The target, a DUF1433 domain-containing protein from Listeria: MKHLENRALFNEQKEKVTLYLKHNIPDFKTVTFTNEEFNPIGISIDGYINTDKNLSFTAGKDVKIFSCSDELDKMFKEPRKGYDEILSGLKSYED

The starting design, a 63-residue helical minibinder: MSKENKELFKEIAEKFAKAQEREQAKYKDPKEVKKLRKKYLKAFEEFLKENYPELYEEYYINQ

The two are predicted to dock like this:
């Protein structure tokens, strides 16, 4: 609460989470963010996908940590790519 | 907050963040991860309150 409240920071992190979900989940349709917490030791962004609260997740800053329900985990394509790997491919890869 | 206090606050916060990340690696369930984050945040706040009351007041009292 006493941290900097910064909508731009959370919007940026939400965009990263969305990119991560879109890339790794073939059946991805929508994301709903249910909680965003900034605290001095970390960032937490929680939500679920496809309007199904059983397909839930919690993500840390820059998606370095991503935890999800077993139901959502089953929807990931293999091999699962981390956010940094996805970002590196987008920056350096051009057709 | 002074430059020195900002750096100290960041250093302490990073130590708690690293400890949390180390323990968090044991869990995959979002519910357990959320519990762990709350535990470490409370521990961080209590540590500041007890050992660095100036930092506690600057961060938790001033908005």
């Amino acid at each position: 609460m006493k941290h900097l409240e910064n909508r731009a920071l959370f919007n940026e992190q939400k965009e990263k989470v969305t990119l991560y979900l879109k890339h790794n989940i073939p059946d991805f349709k929508t994301v709903t963010f249910t909680n965003e917490e900034f605290n001095p030791i970390g960032i937490s962004i929680d939500g679920y996908i496809n309007t199904d609260k059983n397909l839930s997740f919690t993500a840390g800053k820059d998606v370095k940590i991503f935890s999800c329900s077993d139901e959502l985990d089953k929807m990931f394509k293999e091999p699962r790519k981390g956010y940094d790997e996805i970002l590196s491919g987008l920056k350096s890869y051009e057709d | 907050m002074s430059k020195e206090n900002k750096e100290l606050f960041k250093e302490i916060a990073e130590k708690f963040a690293k400890a949390q990340e180390r323990e968090q690696a044991k869990y995959k369930d979002p519910k357990e991860v959320k519990k762990l984050r709350k535990k470490y945040l409370k521990a961080f706040e209590e540590f500041l309150k007890e050992n660095y009351p100036e930092l506690y007041e600057e961060y938790y009292i001033n908005q």

The target site spans several strands and their loops. Pro40 and Ile41 form a hydrophobic turn, flanked by polar Glu37, Asn39, Ser44 and Asp46, while Thr58, Ile65, Phe66 and Ser67 lie on further strands. All structures and effects here come from computation, not experiment. Each trial modifies the parent, the best design so far.

## Trial 1: E21L

Introducing E21L into the binder's first helix leaves predicted affinity about unchanged. Neither the starting design nor this variant docks convincingly, so there are no contacts to interpret. The parent stays.

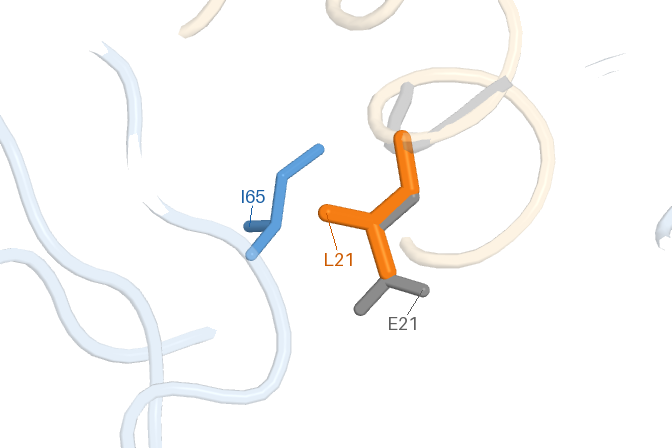
E21L near target Ile65, with the old binder overlaid on the new pose, the old side chain gray, the new one orange and target residues blue. Here and below, any dashes link polar atoms that lie close in one sampled model; the text counts only contacts that most of the models share.

## Trial 2: Q24Y and L41A

With Q24Y and L41A in place, the modelled target is engaged better, and a defined pose emerges. Tyr24, in the first helix, rests on target Ile65 and Phe66 and hydrogen-bonds to the Phe66 backbone. Ala41, in the second, fits against target Asn39. Added aromatic surface and reduced bulk may both help, and both mutations are kept.

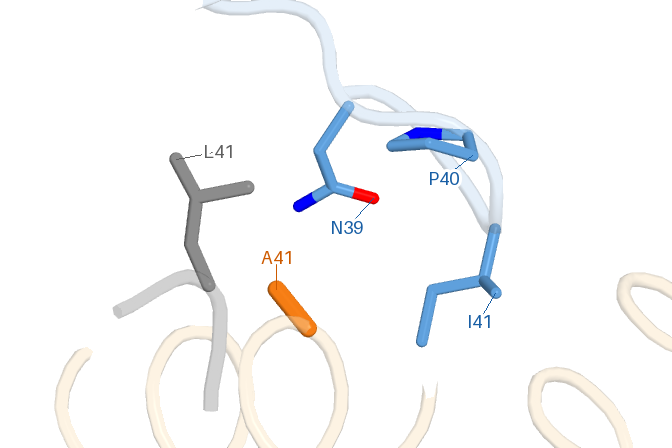
L41A beside target Asn39, Pro40 and Ile41.

## Trial 3: R37K

According to the prediction, the R37K variant binds far worse than the parent. Arg37, in the second helix, lies against target Ser44; with lysine, no reliable pose remains. Positive charge alone is apparently insufficient, and arginine's flat guanidinium group may matter.

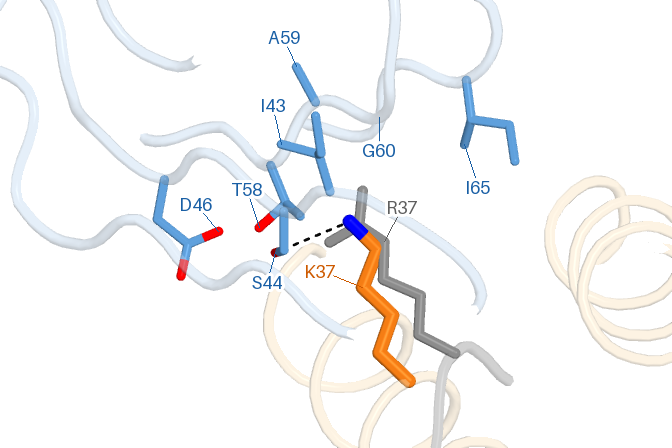
R37K near target Ile43, Ser44 and Asp46.

## Trial 4: A13S and R37A

The A13S/R37A variant seems, by computation, to bind less strongly, and its placement becomes uncertain. Serine adds polarity where the first helix meets target Ile41, while alanine removes the side chain that reaches target Ser44. Either could be responsible.

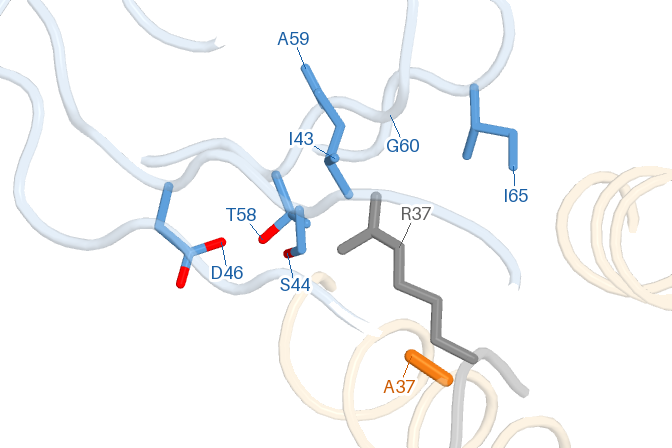
R37A near target Ile43, Ser44 and Asp46.

## Trial 5: K34F and R37K

Introducing K34F and R37K into the second helix sharply lowers predicted affinity, leaving no dependable pose. Phenylalanine cannot reproduce Lys34's salt bridge with target Asp46, but R37K is very damaging alone, so the effect of K34F is unknown.

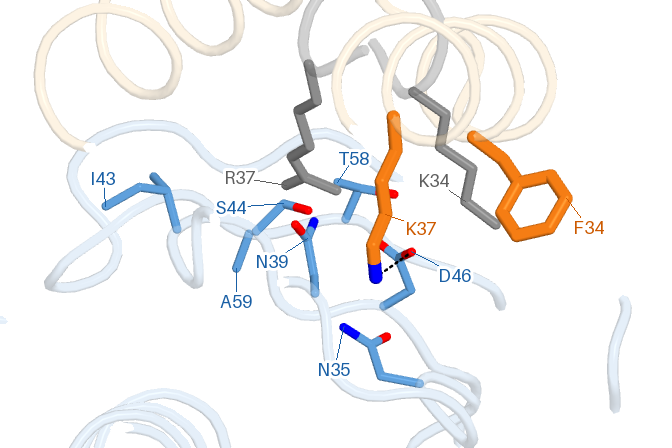
R37K and K34F near target Ser44, Asp46 and Thr58.

## Trial 6: Q20Y

With Q20Y in place, the target is predicted to be engaged better. Gln20, in the first helix, contacts target Ile65; tyrosine reaches Ile41 as well, plausibly suiting these hydrophobic side chains. Binder Ala13 and Phe16 lose their packing on target Ile41, but Lys34 gains target Thr58 and Arg37 forms a salt bridge with target Glu37. This becomes the parent.

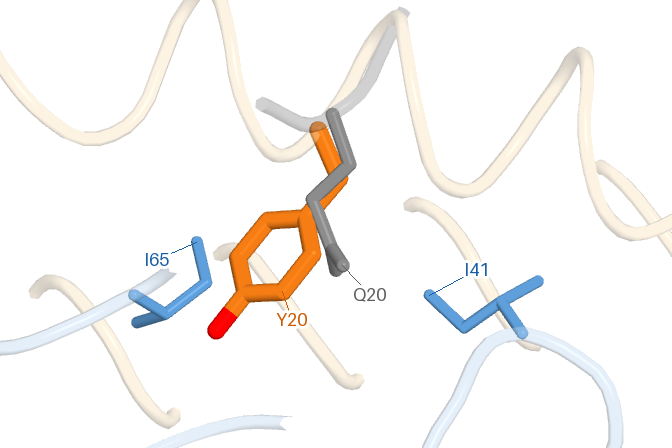
Q20Y with target Ile41 and Ile65.

## Trial 7: F9I and Y20E

According to the prediction, the F9I/Y20E variant binds far worse, without settling on the target. The first helix loses Phe9's ring from target Pro40 and Tyr20's from target Ile41 and Ile65. A carboxylate beside isoleucines is probably costly, although F9I may contribute.

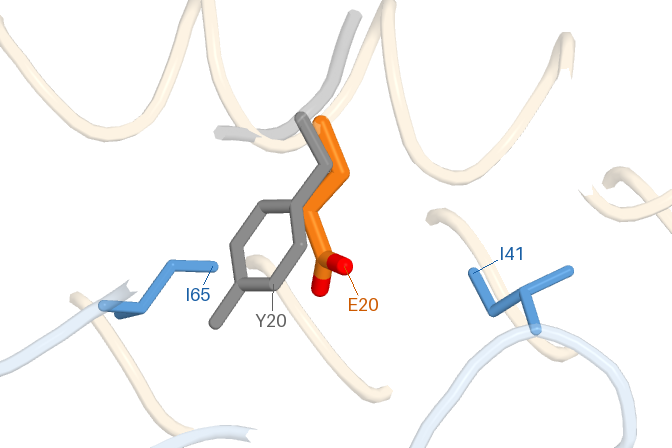
Y20E with target Ile41 and Ile65.

## Trial 8: Y20T and D29N

The Y20T/D29N variant appears to bind less strongly in the model. Short Thr20 only grazes target Ile41 and misses Ile65, and Tyr24 loses its hydrogen bond to target Phe66. Loop residue 29 stays at the fringe, near target Ser67, making the lost ring the likelier cause.

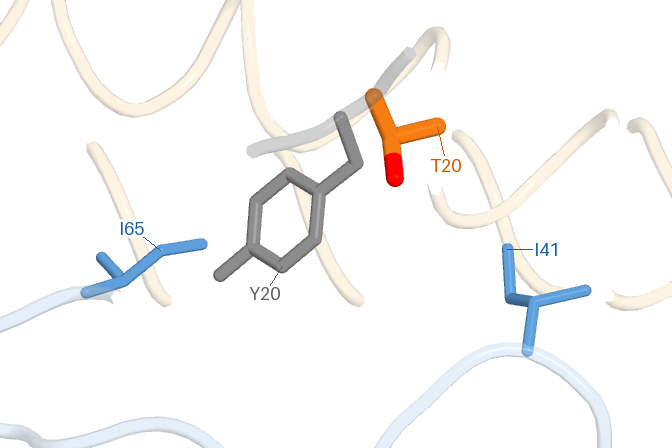
Y20T with target Ile41 and Ile65.

## Trial 9: Y24Q

Introducing Y24Q decreases predicted affinity. Glutamine still contacts target Ile65 but gives up both the packing and the backbone hydrogen bond at Phe66, and binder Glu21 leaves target Lys64. This reversion isolates a benefit of Tyr24, probably its combination of a broad ring and a hydroxyl.

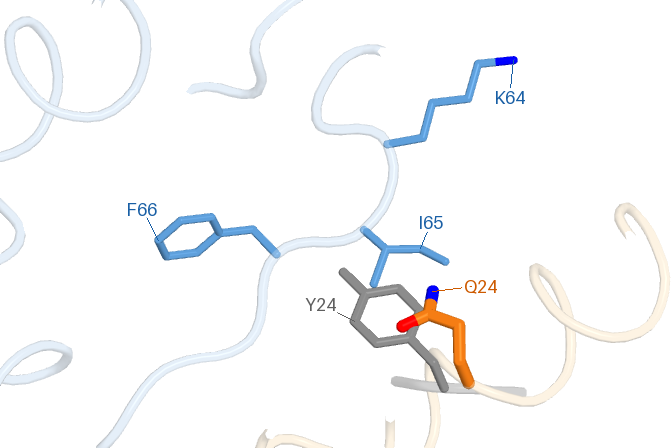
Y24Q beside target Lys64, Ile65 and Phe66.

## Trial 10: K28E, R37H and A41F

With K28E, R37H and A41F in place, modelled engagement is far worse and the pose is unresolved. Glutamate reverses a loop charge paired with target Asp70 and Asp73. Histidine replaces an arginine that bonds to target Glu37 and the Gly42 backbone, and phenylalanine adds bulk against target Asn39 and Ile41. Their costs cannot be separated.

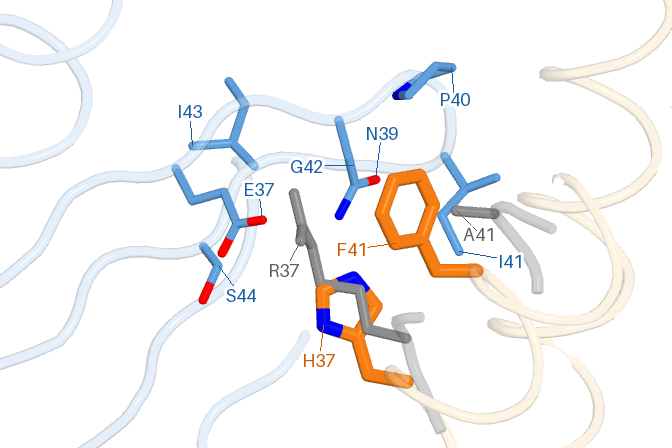
R37H and A41F near target Glu37, Asn39, Ile41 and Gly42.

## Trial 11: F16G

According to the prediction, the F16G variant binds worse. Both residues merely brush target Ile41, yet binder Arg37 loses its hydrogen bonds to the backbone of target Glu37 and Gly42. The effect may be indirect, since glycine tends to destabilize helices and removes bulk that could support the fold.

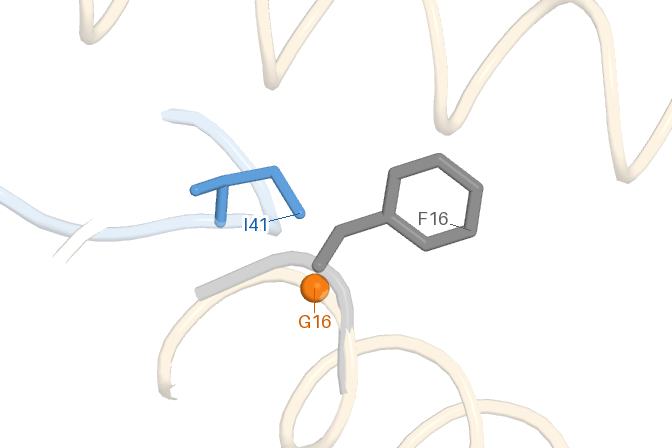
F16G near target Ile41.

## Trial 12: A17I

The A17I variant is expected to bind about as strongly as the parent. Both side chains meet target Ile41 from the first helix. Binder Tyr40 gains contact with that isoleucine as Phe44 loses it, suggesting that the extra bulk mainly redistributes packing. Ala17 stays.

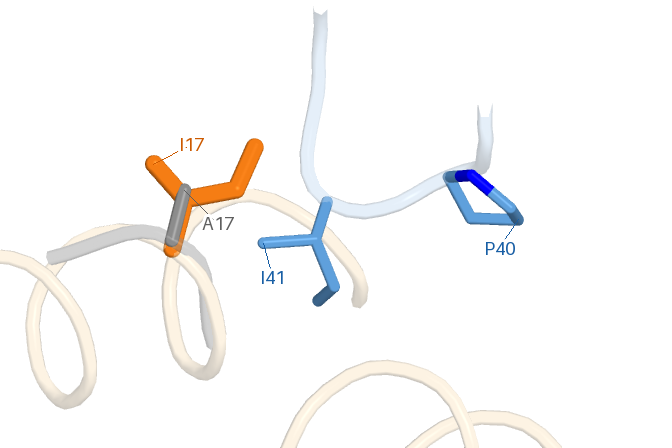
A17I beside target Pro40 and Ile41.

## Trial 13: R37Y

Introducing R37Y increases predicted affinity. Arginine's salt bridge with target Glu37 disappears, but binder Lys38 takes it over. Tyrosine lies across target Glu37 and Ile41 through Ser44, hydrogen-bonding to the backbone of Asn39 and Gly42. A long, flat group with a polar tip seems to suit this exposed backbone, which could explain why arginine serves better than lysine. Tyr37 is carried forward, although Tyr20 no longer packs on target Ile41.

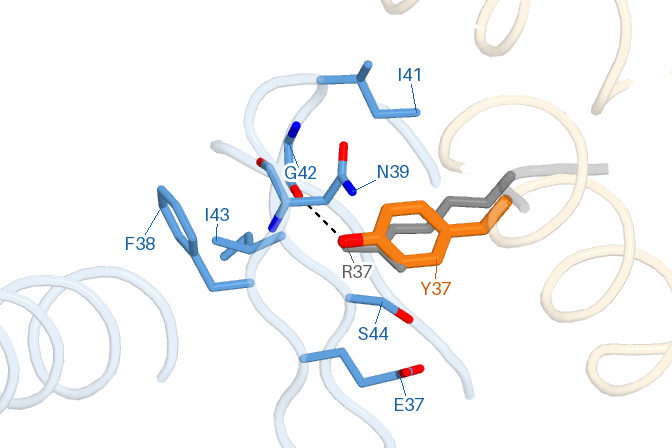
R37Y with target Glu37, Asn39, Gly42 and Ser44.

## Trial 14: A41L

With A41L in place, predicted engagement is far worse. Leucine keeps the contact with target Asn39 and adds Ile41, while binder Tyr37 shifts its hydrogen bond from the backbone of target Asn39 to the side chain. Despite the added contact, leucine probably crowds the turn. This reversion isolates the value of Ala41.

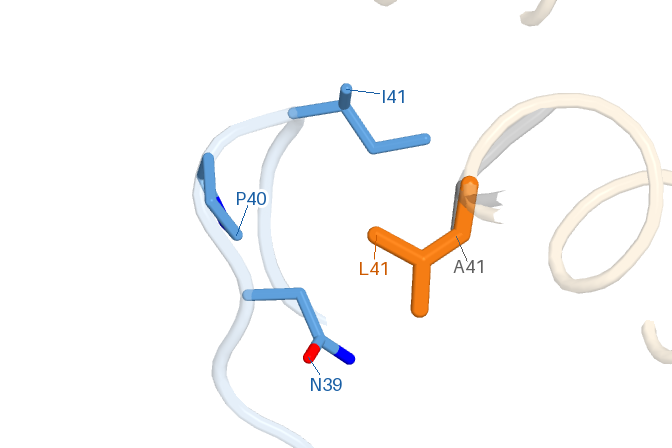
A41L against target Asn39, Pro40 and Ile41.

## Trial 15: Y20E, K34Y and F44W

According to the prediction, the Y20E/K34Y/F44W variant binds far worse and has no trustworthy pose. Glutamate again replaces the ring on target Ile65, tyrosine removes Lys34's salt bridges with target Glu37 and Asp46, and tryptophan enlarges the second-helix residue covering target Pro40 and Ile41. Any of these could hurt.

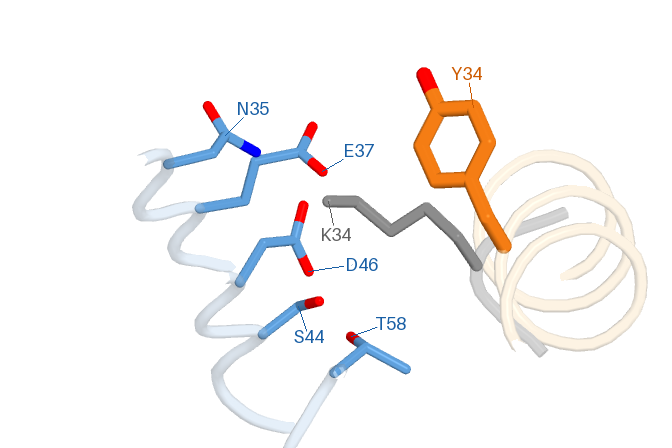
K34Y near target Glu37, Ser44 and Asp46, with the variant overlaid on the earlier design's pose.

## Trial 16: D29S, K34Q and Y60L

The D29S/K34Q/Y60L variant seems to bind more strongly in the model. Where Asp29 skims target Ser67, Ser29 makes a backbone hydrogen bond to it, as Lys28 loses its own. Gln34 trades salt bridges for a hydrogen bond to target Asp46 and packing on Asp46 and Thr58. In the third helix, Leu60 gives up tyrosine's marginal contact with target Asn39 and Pro40, while binder Glu45 gains a hydrogen bond to Asn39. All three mutations are kept, their individual contributions unknown.

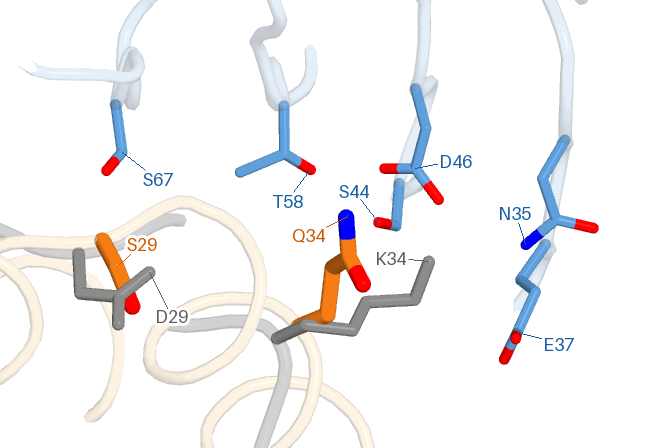
K34Q and D29S with target Asp46, Thr58 and Ser67.

## Trial 17: E21P, A41L and E45F

Introducing E21P, A41L and E45F greatly decreases predicted affinity, and docking becomes unreliable. Proline probably distorts the first helix where it meets target Ile65, and phenylalanine cannot make Glu45's hydrogen bond to target Asn39. A41L, already very costly alone, might suffice to explain the decline.

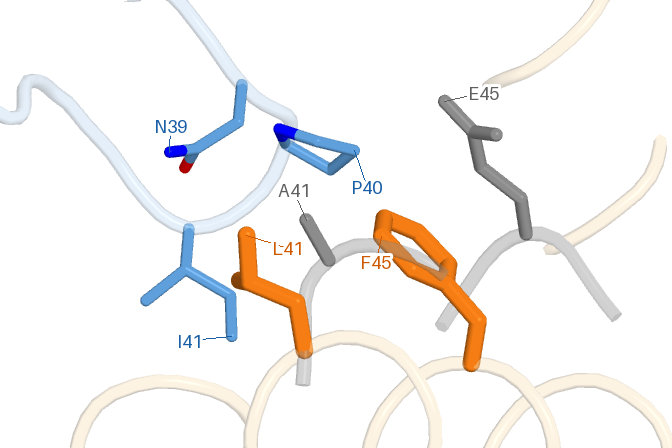
A41L and E45F near target Asn39, Pro40 and Ile41.

## Trial 18: A13W

With A13W in place, the modelled target is engaged far worse, with no credible pose. Ala13 sits against target Pro40, where there is probably too little room for an indole ring.

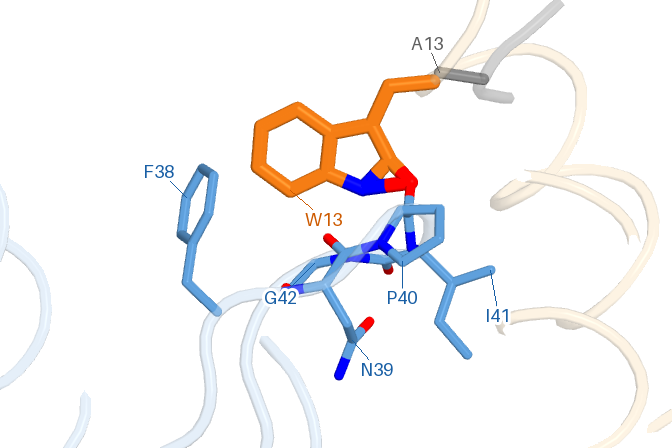
A13W near target Asn39, Pro40 and Ile41.

## Trial 19: K28E and K38E

According to the prediction, the K28E/K38E variant binds far worse. Loop residue 28 remains peripheral to target Ser67 and Cys68, but Glu38 turns a salt bridge with target Glu37 into a meeting of like charges. Binder Gln34 also loses its packing on target Thr58. Repulsion is a likely cause, though neither mutation is tested alone.

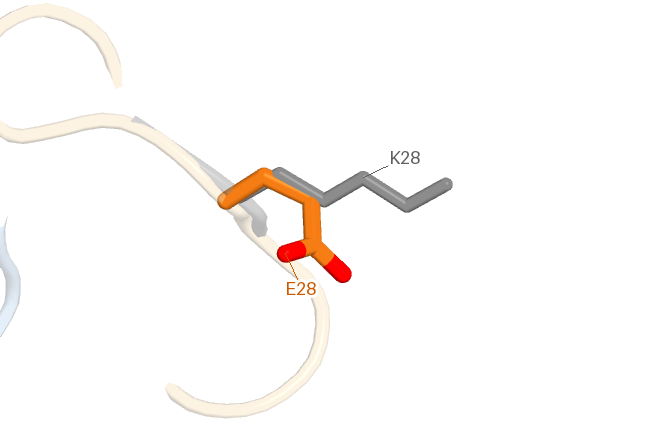
K28E, with no target residue close enough to be drawn.

## What the target favors

The best design comes from trial 16 and carries Q20Y, Q24Y, D29S, K34Q, R37Y, L41A and Y60L. Its modelled interface is well defined, and it is predicted to bind far better than the starting design.

Its sequence: MSKENKELFKEIAEKFAKAYEREYAKYKSPKEVQKLYKKYAKAFEEFLKENYPELYEEYLINQ

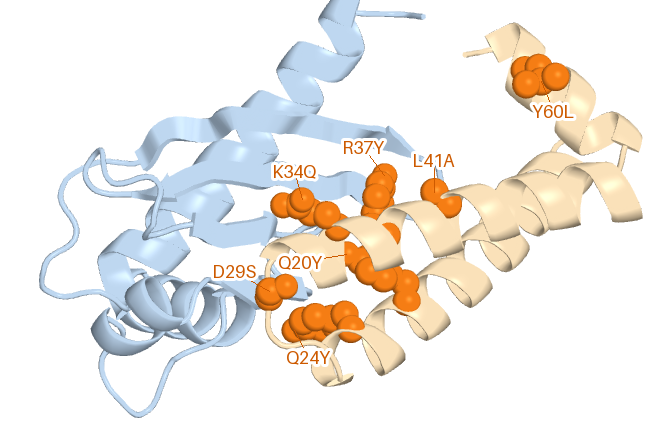
The final complex, with the target pale blue, the binder pale orange and side chains that differ from the start as orange spheres.

The predictions favor tyrosine at binder positions 20, 24 and 37. Tyr20 and Tyr24 cover target Ile65, and Tyr24 and Tyr37 combine packing with hydrogen bonds to the target's backbone. Around the target's Pro40–Ile41 turn, they favor small residues at binder positions 13 and 41, framed by Phe9 and Phe44, while position 17 accepts alanine or isoleucine.

The favored polar contacts, less firmly established because they are never tested singly, pair binder Lys38 with target Glu37, Gln34 with Asp46, Glu45 with Asn39, and the Ser29 backbone with Ser67. The predictions argue against bulk at binder positions 13 and 41, glycine at 16 and lysine at 37, and more tentatively against acidic residues at 20, 28 and 38.